Designing a Minibinder for the NAD-Binding Domain of Homoserine Dehydrogenase

An exposed strand edge offers backbone hydrogen bonds, but the helices around it mix nonpolar patches with charged side chains, and a binder must accommodate them all at once. That is the problem posed by the NAD-binding domain of homoserine dehydrogenase from Betaproteobacteria. All structures and binding effects described here come from computational prediction, not laboratory measurement.

Target sequence: MMKPVNIGILGLGTVGRGTAEVLRANAAEISRRLGRAVNVFMVSTRDEAKARAACPPETLITTDPFEVVRHPEVDIVVEVFGGTEAAKELVLEAIRHGKHVVTANKKLLAEYGSEVFALAEEKT

Starting binder, 80 residues: ESFRERYERNQERFRRLIERLERGEGPPEEGVYFSPNVYYAPVPDDDEDLSEEEIEARLAELLREGIELAVEGINEAEAQ

Modelled complex:
């Protein structure tokens, strides 16, 4: 069996929790279709106690999003942190560490998309 | 279509999207835009009168699609 793909989620607000739930609710289908499990390995949050209550015991929780993007076991970083400057720094750091980055942050790309894209191209 | 050809077509598509966003324009098409290591899942602007809850649910589903594409990219790389 192939190794699971480990997801790190930056932010556990409504969209972050929803993303985790969609992955959990569809885990069997995703595994069957893609040939490997997708695991929510680590999350960053400003409210550790709330996140602990909402996540399975095996999910790592941190208050420092840079721990997520730098973690050697994280394969894919989901950026639901929001904003522009802080989110940009996290995305660039994730790319520097060889992570795949998934985002829906339009403002980030509008302001810094050329910089993000250039770094991603360099790392291929 | 080979993986390389798909990647190059989507990379150019994504570059053009970034130029549009920098000009204040929206994405011309729905769907995930990607290049190696970066996957953008646009939610259309609010032209459908969706509630905040509906927008957030749609975001979660689009992020799932982006995650699945990233896994496909990882699988392709490992198969080399």

In the starting model, the binder's second strand pairs with target Val101 and Thr103. Its first helix lies against target Leu109 and Phe117, while its second runs from target Val15 to Arg36. Every replacement is in the binder, and each variant is compared with the parent, the best design so far.

Q: What follows from G26H, E56K and E68V?

A: The variant is predicted to destabilize the complex and is dropped. In the second helix, Val68 touches target Arg33 and Leu34 but cannot form the glutamate's salt bridge to Arg33. Lys56 keeps its neighbors, and His26, in a loop, makes no lasting contact. Binder Arg64 also loses its bridge to target Glu29, so weaker charge pairing may contribute.

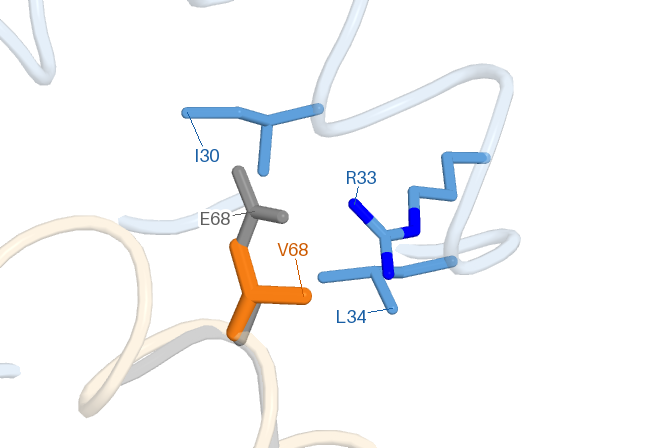
E68V near target Ile30, Arg33 and Leu34, with the old side chain gray, the new one orange and target residues blue. Each close-up shows one of several predicted models, with close polar atoms joined by dashes; the discussion ignores those that don't recur across predictions.

Q: How do A41Q and A60H fare?

A: They are predicted to destabilize the complex, and the parent stays. Strand residue 41 keeps its backbone bond to target Thr103. Ala60 rested against target Gly18, whereas His60 only grazes Val22 and Asn26. Nearby contacts of the second helix also disappear, suggesting that the rigid ring fits poorly.

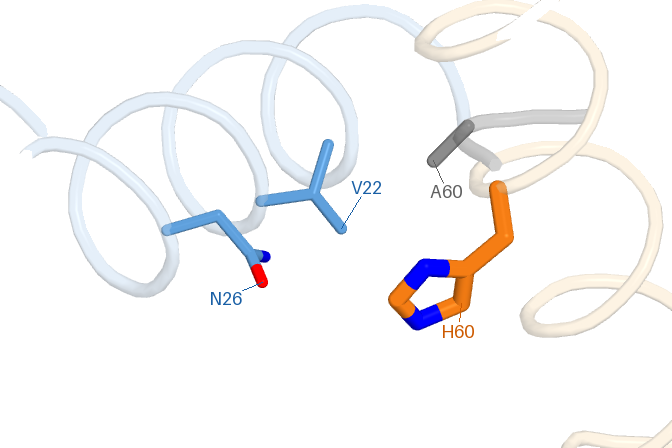
A60H near target Val22 and Asn26, with the old binder overlaid on the new pose.

Q: What about P36A with E68N?

A: This pair is predicted to stabilize the complex and becomes the parent. Ala36, in the loop before the pairing strand, adds target Ala120 to the proline's contact with Thr124. Asn68 keeps target Leu34 but gives up the Arg33 salt bridge, which is therefore not indispensable. A more adaptable loop may explain the gain, though neither replacement is tested alone.

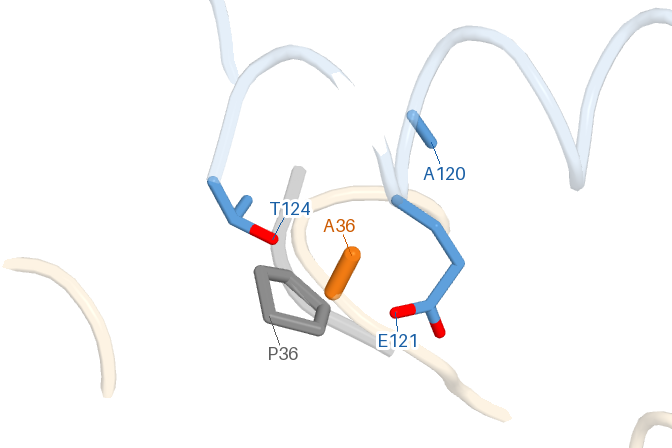
P36A beside target Ala120, Glu121 and Thr124.

Q: What happens with E22Q, N37G and N68E?

A: The model predicts that they stabilize the complex, and all are carried forward. Gln22, in the first helix, preserves the hydrogen bond to target Ser114. Gly37 gives up side-chain contacts with target Lys99 and His100 but retains backbone pairing with Val101. Glu68 restores the Arg33 salt bridge. Either that charge pair or an easier turn into the strand could be responsible.

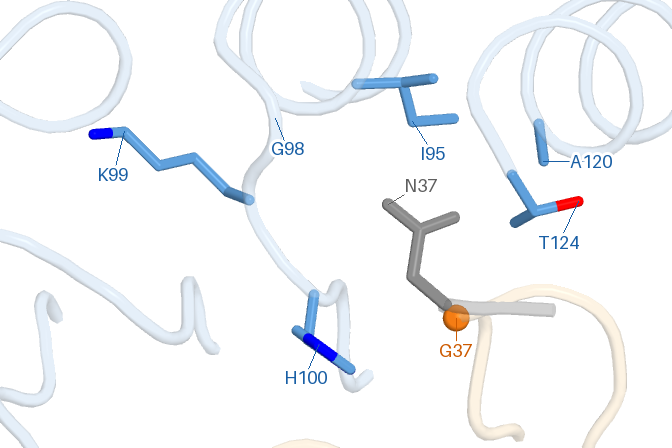
N37G with target Ile95, Gly98, Lys99, His100, Ala120 and Thr124.

Q: What is the effect of E25Y and E68P?

A: They are predicted to destabilize the complex strongly and are discarded. Loop residue 25 has no persistent partner before or after. Pro68 still meets target Leu34 but loses the Arg33 bridge. Since asparagine was tolerated here, the likelier problem is that proline, lacking an amide hydrogen, disturbs the helix.

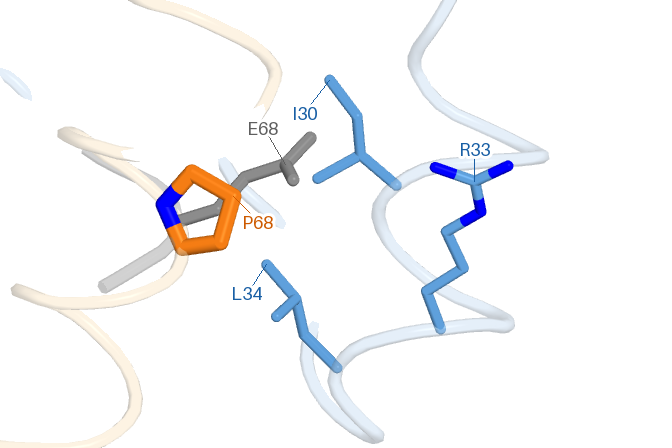
E68P beside target Ile30, Arg33 and Leu34.

Q: How does the complex respond to Y7A and A60I?

A: The variant is predicted to stabilize it and becomes the parent. Position 7, in the first helix, stays clear of the target. Where Ala60 reached only target Gly18, Ile60 also reaches Val15 and Val22. Glycine leaves a hollow on a helix surface, and an aliphatic side chain plausibly fills it better than histidine did, although Y7A may contribute too.

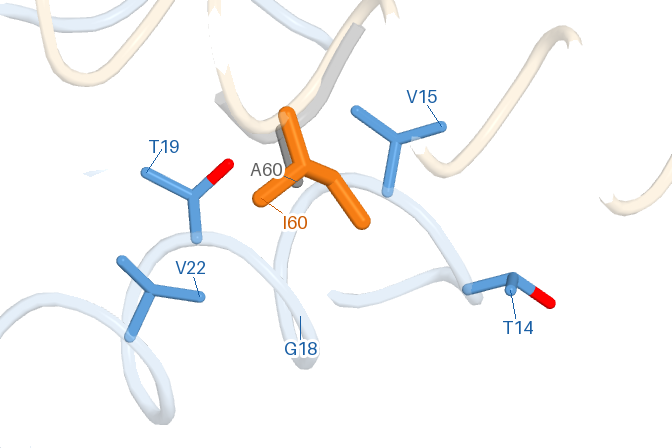
A60I against target Thr14, Val15, Gly18, Thr19 and Val22.

Q: What do Y39F and A70K do?

A: A large destabilization of the complex is predicted, so the parent stands. Phe39 maintains the strand pairing but, without a hydroxyl, loses the hydrogen bond to target His100, and its ring contact there goes too. Lys70 puts a long, charged side chain against target Ile76 and His100, where alanine sat. Both may unsettle the same patch.

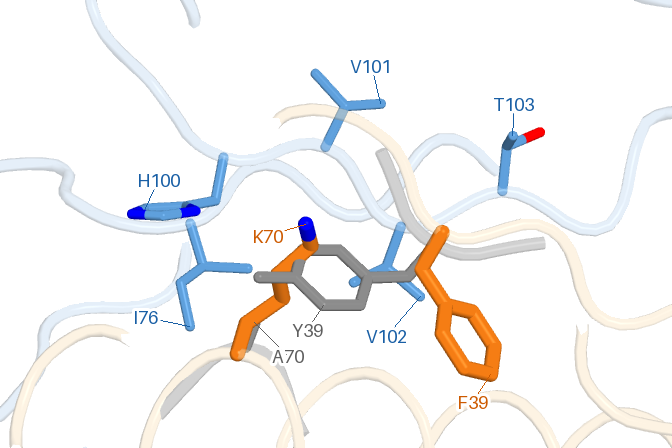
Y39F and A70K around target Ile76, His100, Val101, Val102 and Thr103.

Q: What comes of A41Q with E56D?

A: The pair is predicted to destabilize the complex and is not kept. Gln41 still bonds to the backbone of target Thr103, and Asp56 still meets Thr14 and Val15. These unchanged contacts do not explain the result, though binder Leu59 loses target Ala104 nearby.

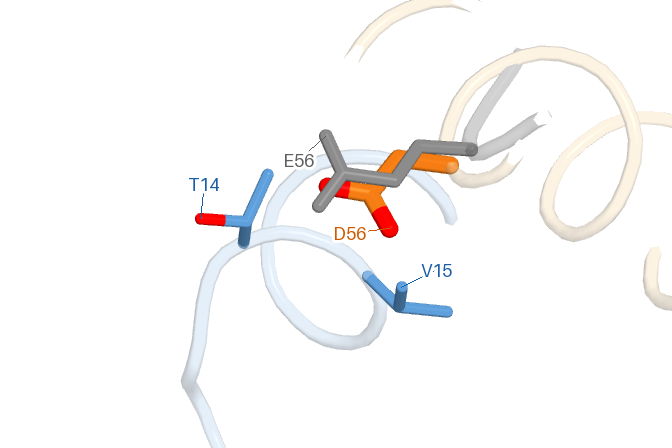
E56D beside target Thr14 and Val15.

Q: How do Y39F, E68R and G73K compare with the parent?

A: They are expected to destabilize the complex and are set aside. Phe39 touches target His100 but cannot hydrogen-bond to it, and Lys73 in the second helix now leans on that histidine too. Arg68 turns the salt bridge with target Arg33 into a meeting of positive charges. The lost bond and the repulsion are both plausible costs.

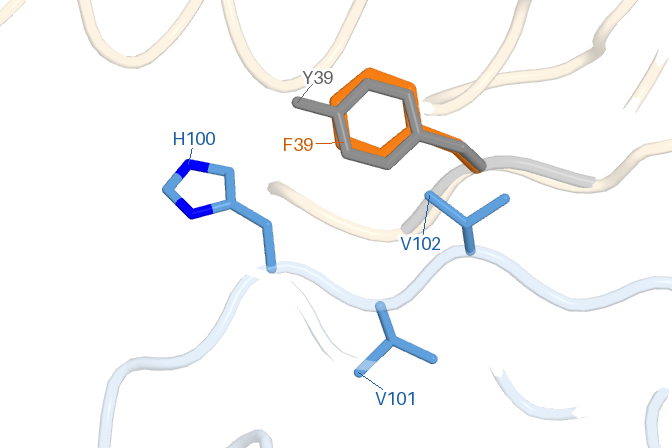
Y39F beside target His100, Val101 and Val102.

Q: What is the result of R64K and I74V?

A: Predicted stability is essentially unchanged, and the parent remains. Lys64 keeps target Val22 and Asn26 but loses Ile30 and the Glu29 salt bridge. Val74 retains target Ile76 and His100 and adds Val5. These second-helix changes may offset each other, or each may matter little.

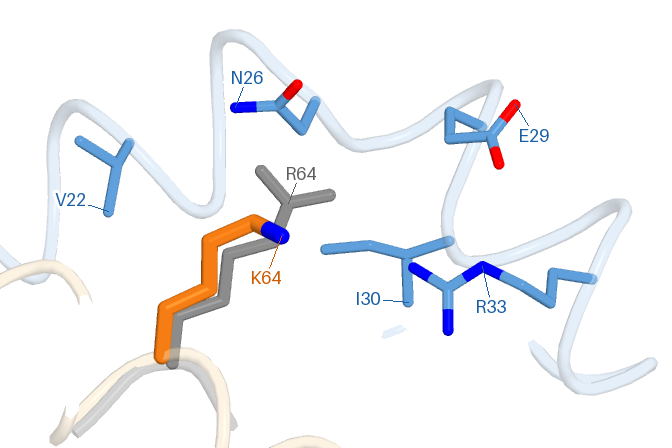
R64K with target Val22, Asn26, Glu29, Ile30 and Arg33.

Q: What about L59Y together with I60M?

A: They are predicted to leave the complex about as stable as before and are not adopted. Tyr59 covers target Val15 and Ala104, as leucine did. Met60 keeps target Val15 and Gly18 while trading Val22 for Thr14. This stretch seems to accept different ways of covering its nonpolar surface.

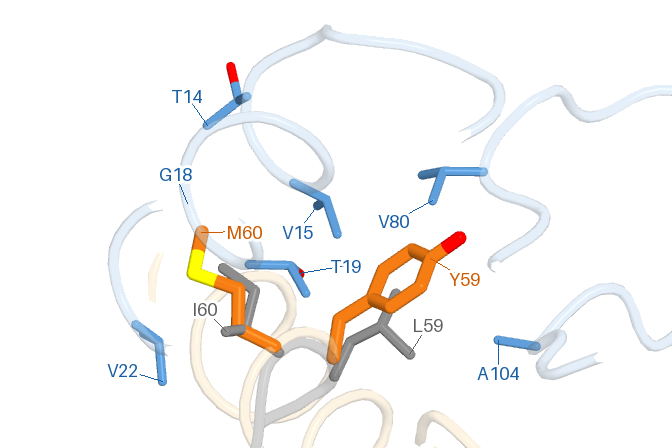
I60M and L59Y with target Thr14, Val15, Gly18, Thr19, Val22, Val80 and Ala104.

Q: What follows from F14N, R15Y and E78R?

A: This variant is predicted to destabilize the complex severely and is dropped. In the first helix, Phe14 spanned target Leu109 and Phe117, but the small, polar Asn14 reaches only Phe117. Position 15 has no stable contact either way. Arg78 replaces a salt bridge to target Arg36 with like charges, so lost burial and repulsion probably combine.

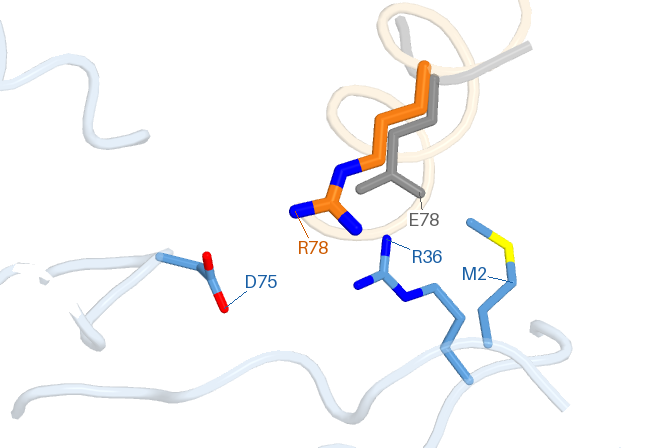
E78R near target Met2, Arg36 and Asp75.

Q: How do D45G and A70N fare?

A: The prediction is that they destabilize the complex, so neither is kept. Gly45 removes the loop's salt bridge to target Lys106. Asn70 gains a hydrogen bond to target His100, but binder Tyr39 loses its hold on that residue. The new bond apparently fails to repay those losses.

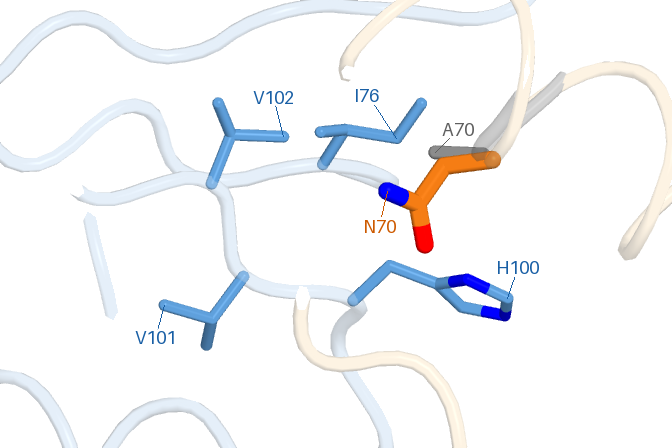
A70N with target Ile76, His100, Val101 and Val102.

Q: What happens with L63T and E78K?

A: The complex is predicted to be destabilized, and the parent stays. Leu63, in the second helix, lightly brushes a mostly nonpolar hollow including target Val15, Val80 and Val102, whereas the shorter Thr63 settles against Thr19. Lys78 brings a positive charge near target Arg36 in place of the salt bridge. Either could account for the loss.

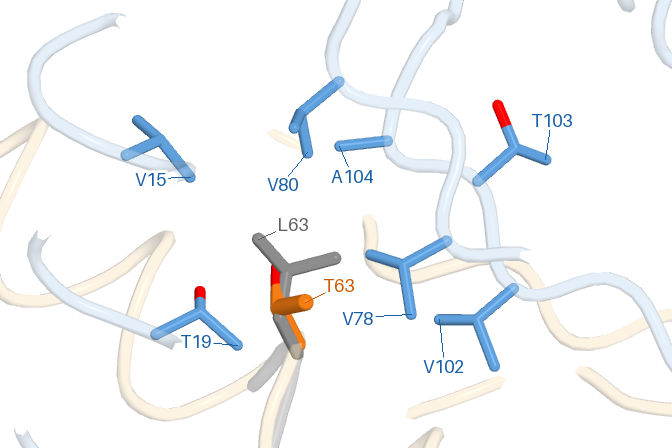
L63T among target Val15, Thr19, Val78, Val80, Val102, Thr103 and Ala104.

Q: What is the effect of I18P and E68A?

A: They are predicted to destabilize the complex greatly and are discarded. Pro18 stays by target Gly113 and meets Phe117, but loses the isoleucine's contact with Leu109 and probably distorts the first helix. Ala68 keeps target Leu34 while forfeiting the Arg33 bridge, which alone seems unlikely to cost so much.

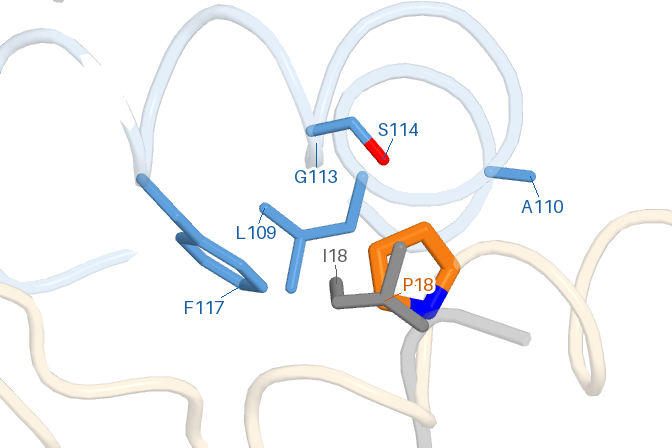
I18P with target Leu109, Ala110, Gly113, Ser114 and Phe117.

Q: What do Y39W, E56K and E78D do?

A: Marked destabilization of the complex is predicted, and the parent holds. Trp39 keeps the backbone pairing and target Val102 but loses His100, hydrogen bond included. Lys56 still meets target Thr14 and Val15, and Asp78 preserves the Arg36 bridge. The tryptophan is the most visible suspect, though changes at 56 have also appeared only in poorer variants.

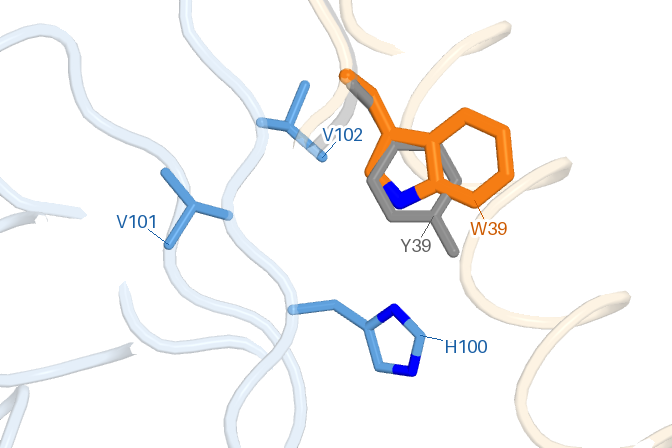
Y39W beside target His100, Val101 and Val102.

Q: What comes of S35L with A70V?

A: The pair is predicted to destabilize the complex sharply and is not kept. Ser35, in the first strand, touched target Phe117, while Leu35 merely skims Thr124. Val70 retains target Ile76 and His100, but binder Tyr39 loses His100, as it did alongside Asn70. Extra bulk at 70 may crowd out the tyrosine.

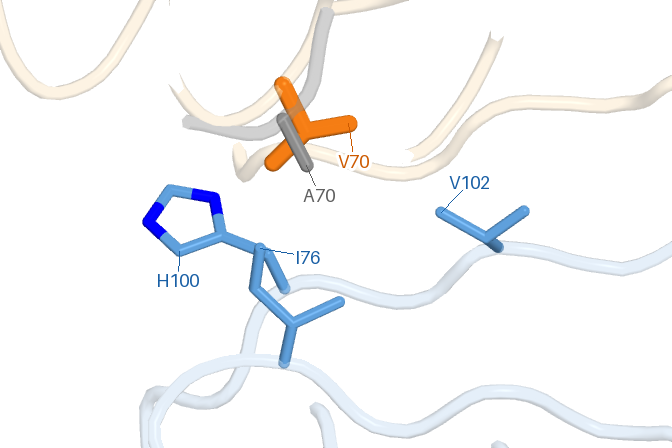
A70V against target Ile76, His100 and Val102.

Q: How does the complex respond to Q11L and E78P?

A: The variant is predicted to destabilize it and is set aside. In the first helix, Leu11 makes closer contact with target Glu121 than glutamine did, but cannot pair with its charge. Pro78 loses the salt bridge to target Arg36 and may fray the end of the second helix.

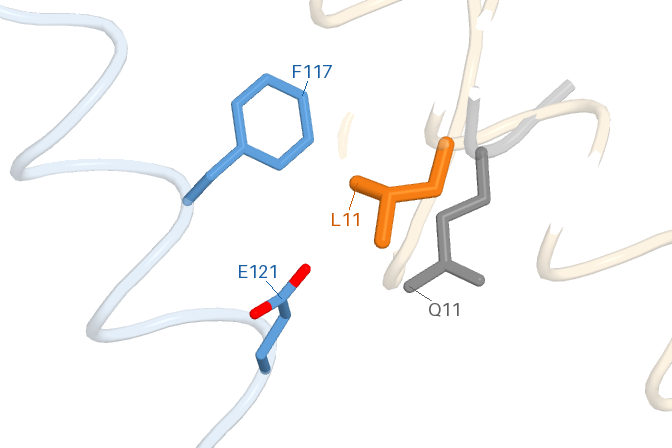
Q11L beside target Phe117 and Glu121.

The best design overall is the parent formed by Y7A and A60I, which also carries E22Q, P36A and N37G. Its interface is modelled with confidence, and it is predicted to stabilize the complex far more than the starting binder does.

Final sequence: ESFRERAERNQERFRRLIERLQRGEGPPEEGVYFSAGVYYAPVPDDDEDLSEEEIEARLIELLREGIELAVEGINEAEAQ

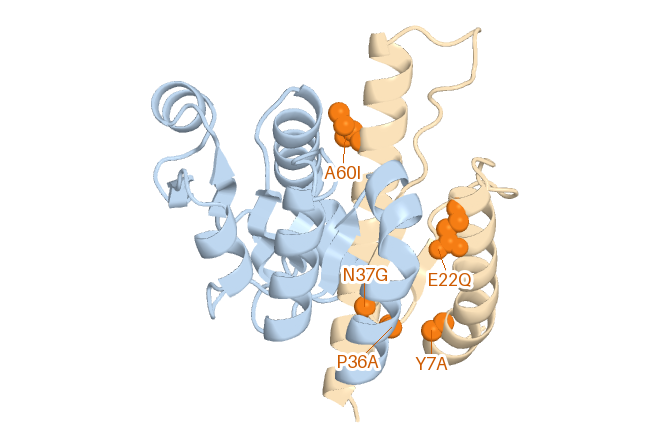
The whole final complex, with the target pale blue, the binder pale orange and side chains that differ from the start as orange spheres.

The predictions favor a binder whose residues 37, 39 and 41 pair with the backbone of target Val101 and Thr103, with small residues at 36 and 37 leading into the strand. Target His100 appears best served by binder Tyr39, with its hydroxyl, and a small Ala70 alongside.

On the flanks, the models favor nonpolar side chains: binder Phe14, Ile18 and Leu21 around target Leu109, isoleucine or methionine at 60 over target Gly18, and Leu63 and Ile67 facing the target's sheet. At the rim they favor acidic residues at binder positions 45, 68 and 78, opposite target Lys106, Arg33 and Arg36, although asparagine is tolerated at 68.

They disfavor proline in the helices, positive charges facing those arginines, histidine at 60, other aromatics at 39 and larger residues at 70. Because replacements are always made in groups, each single-position preference remains an inference.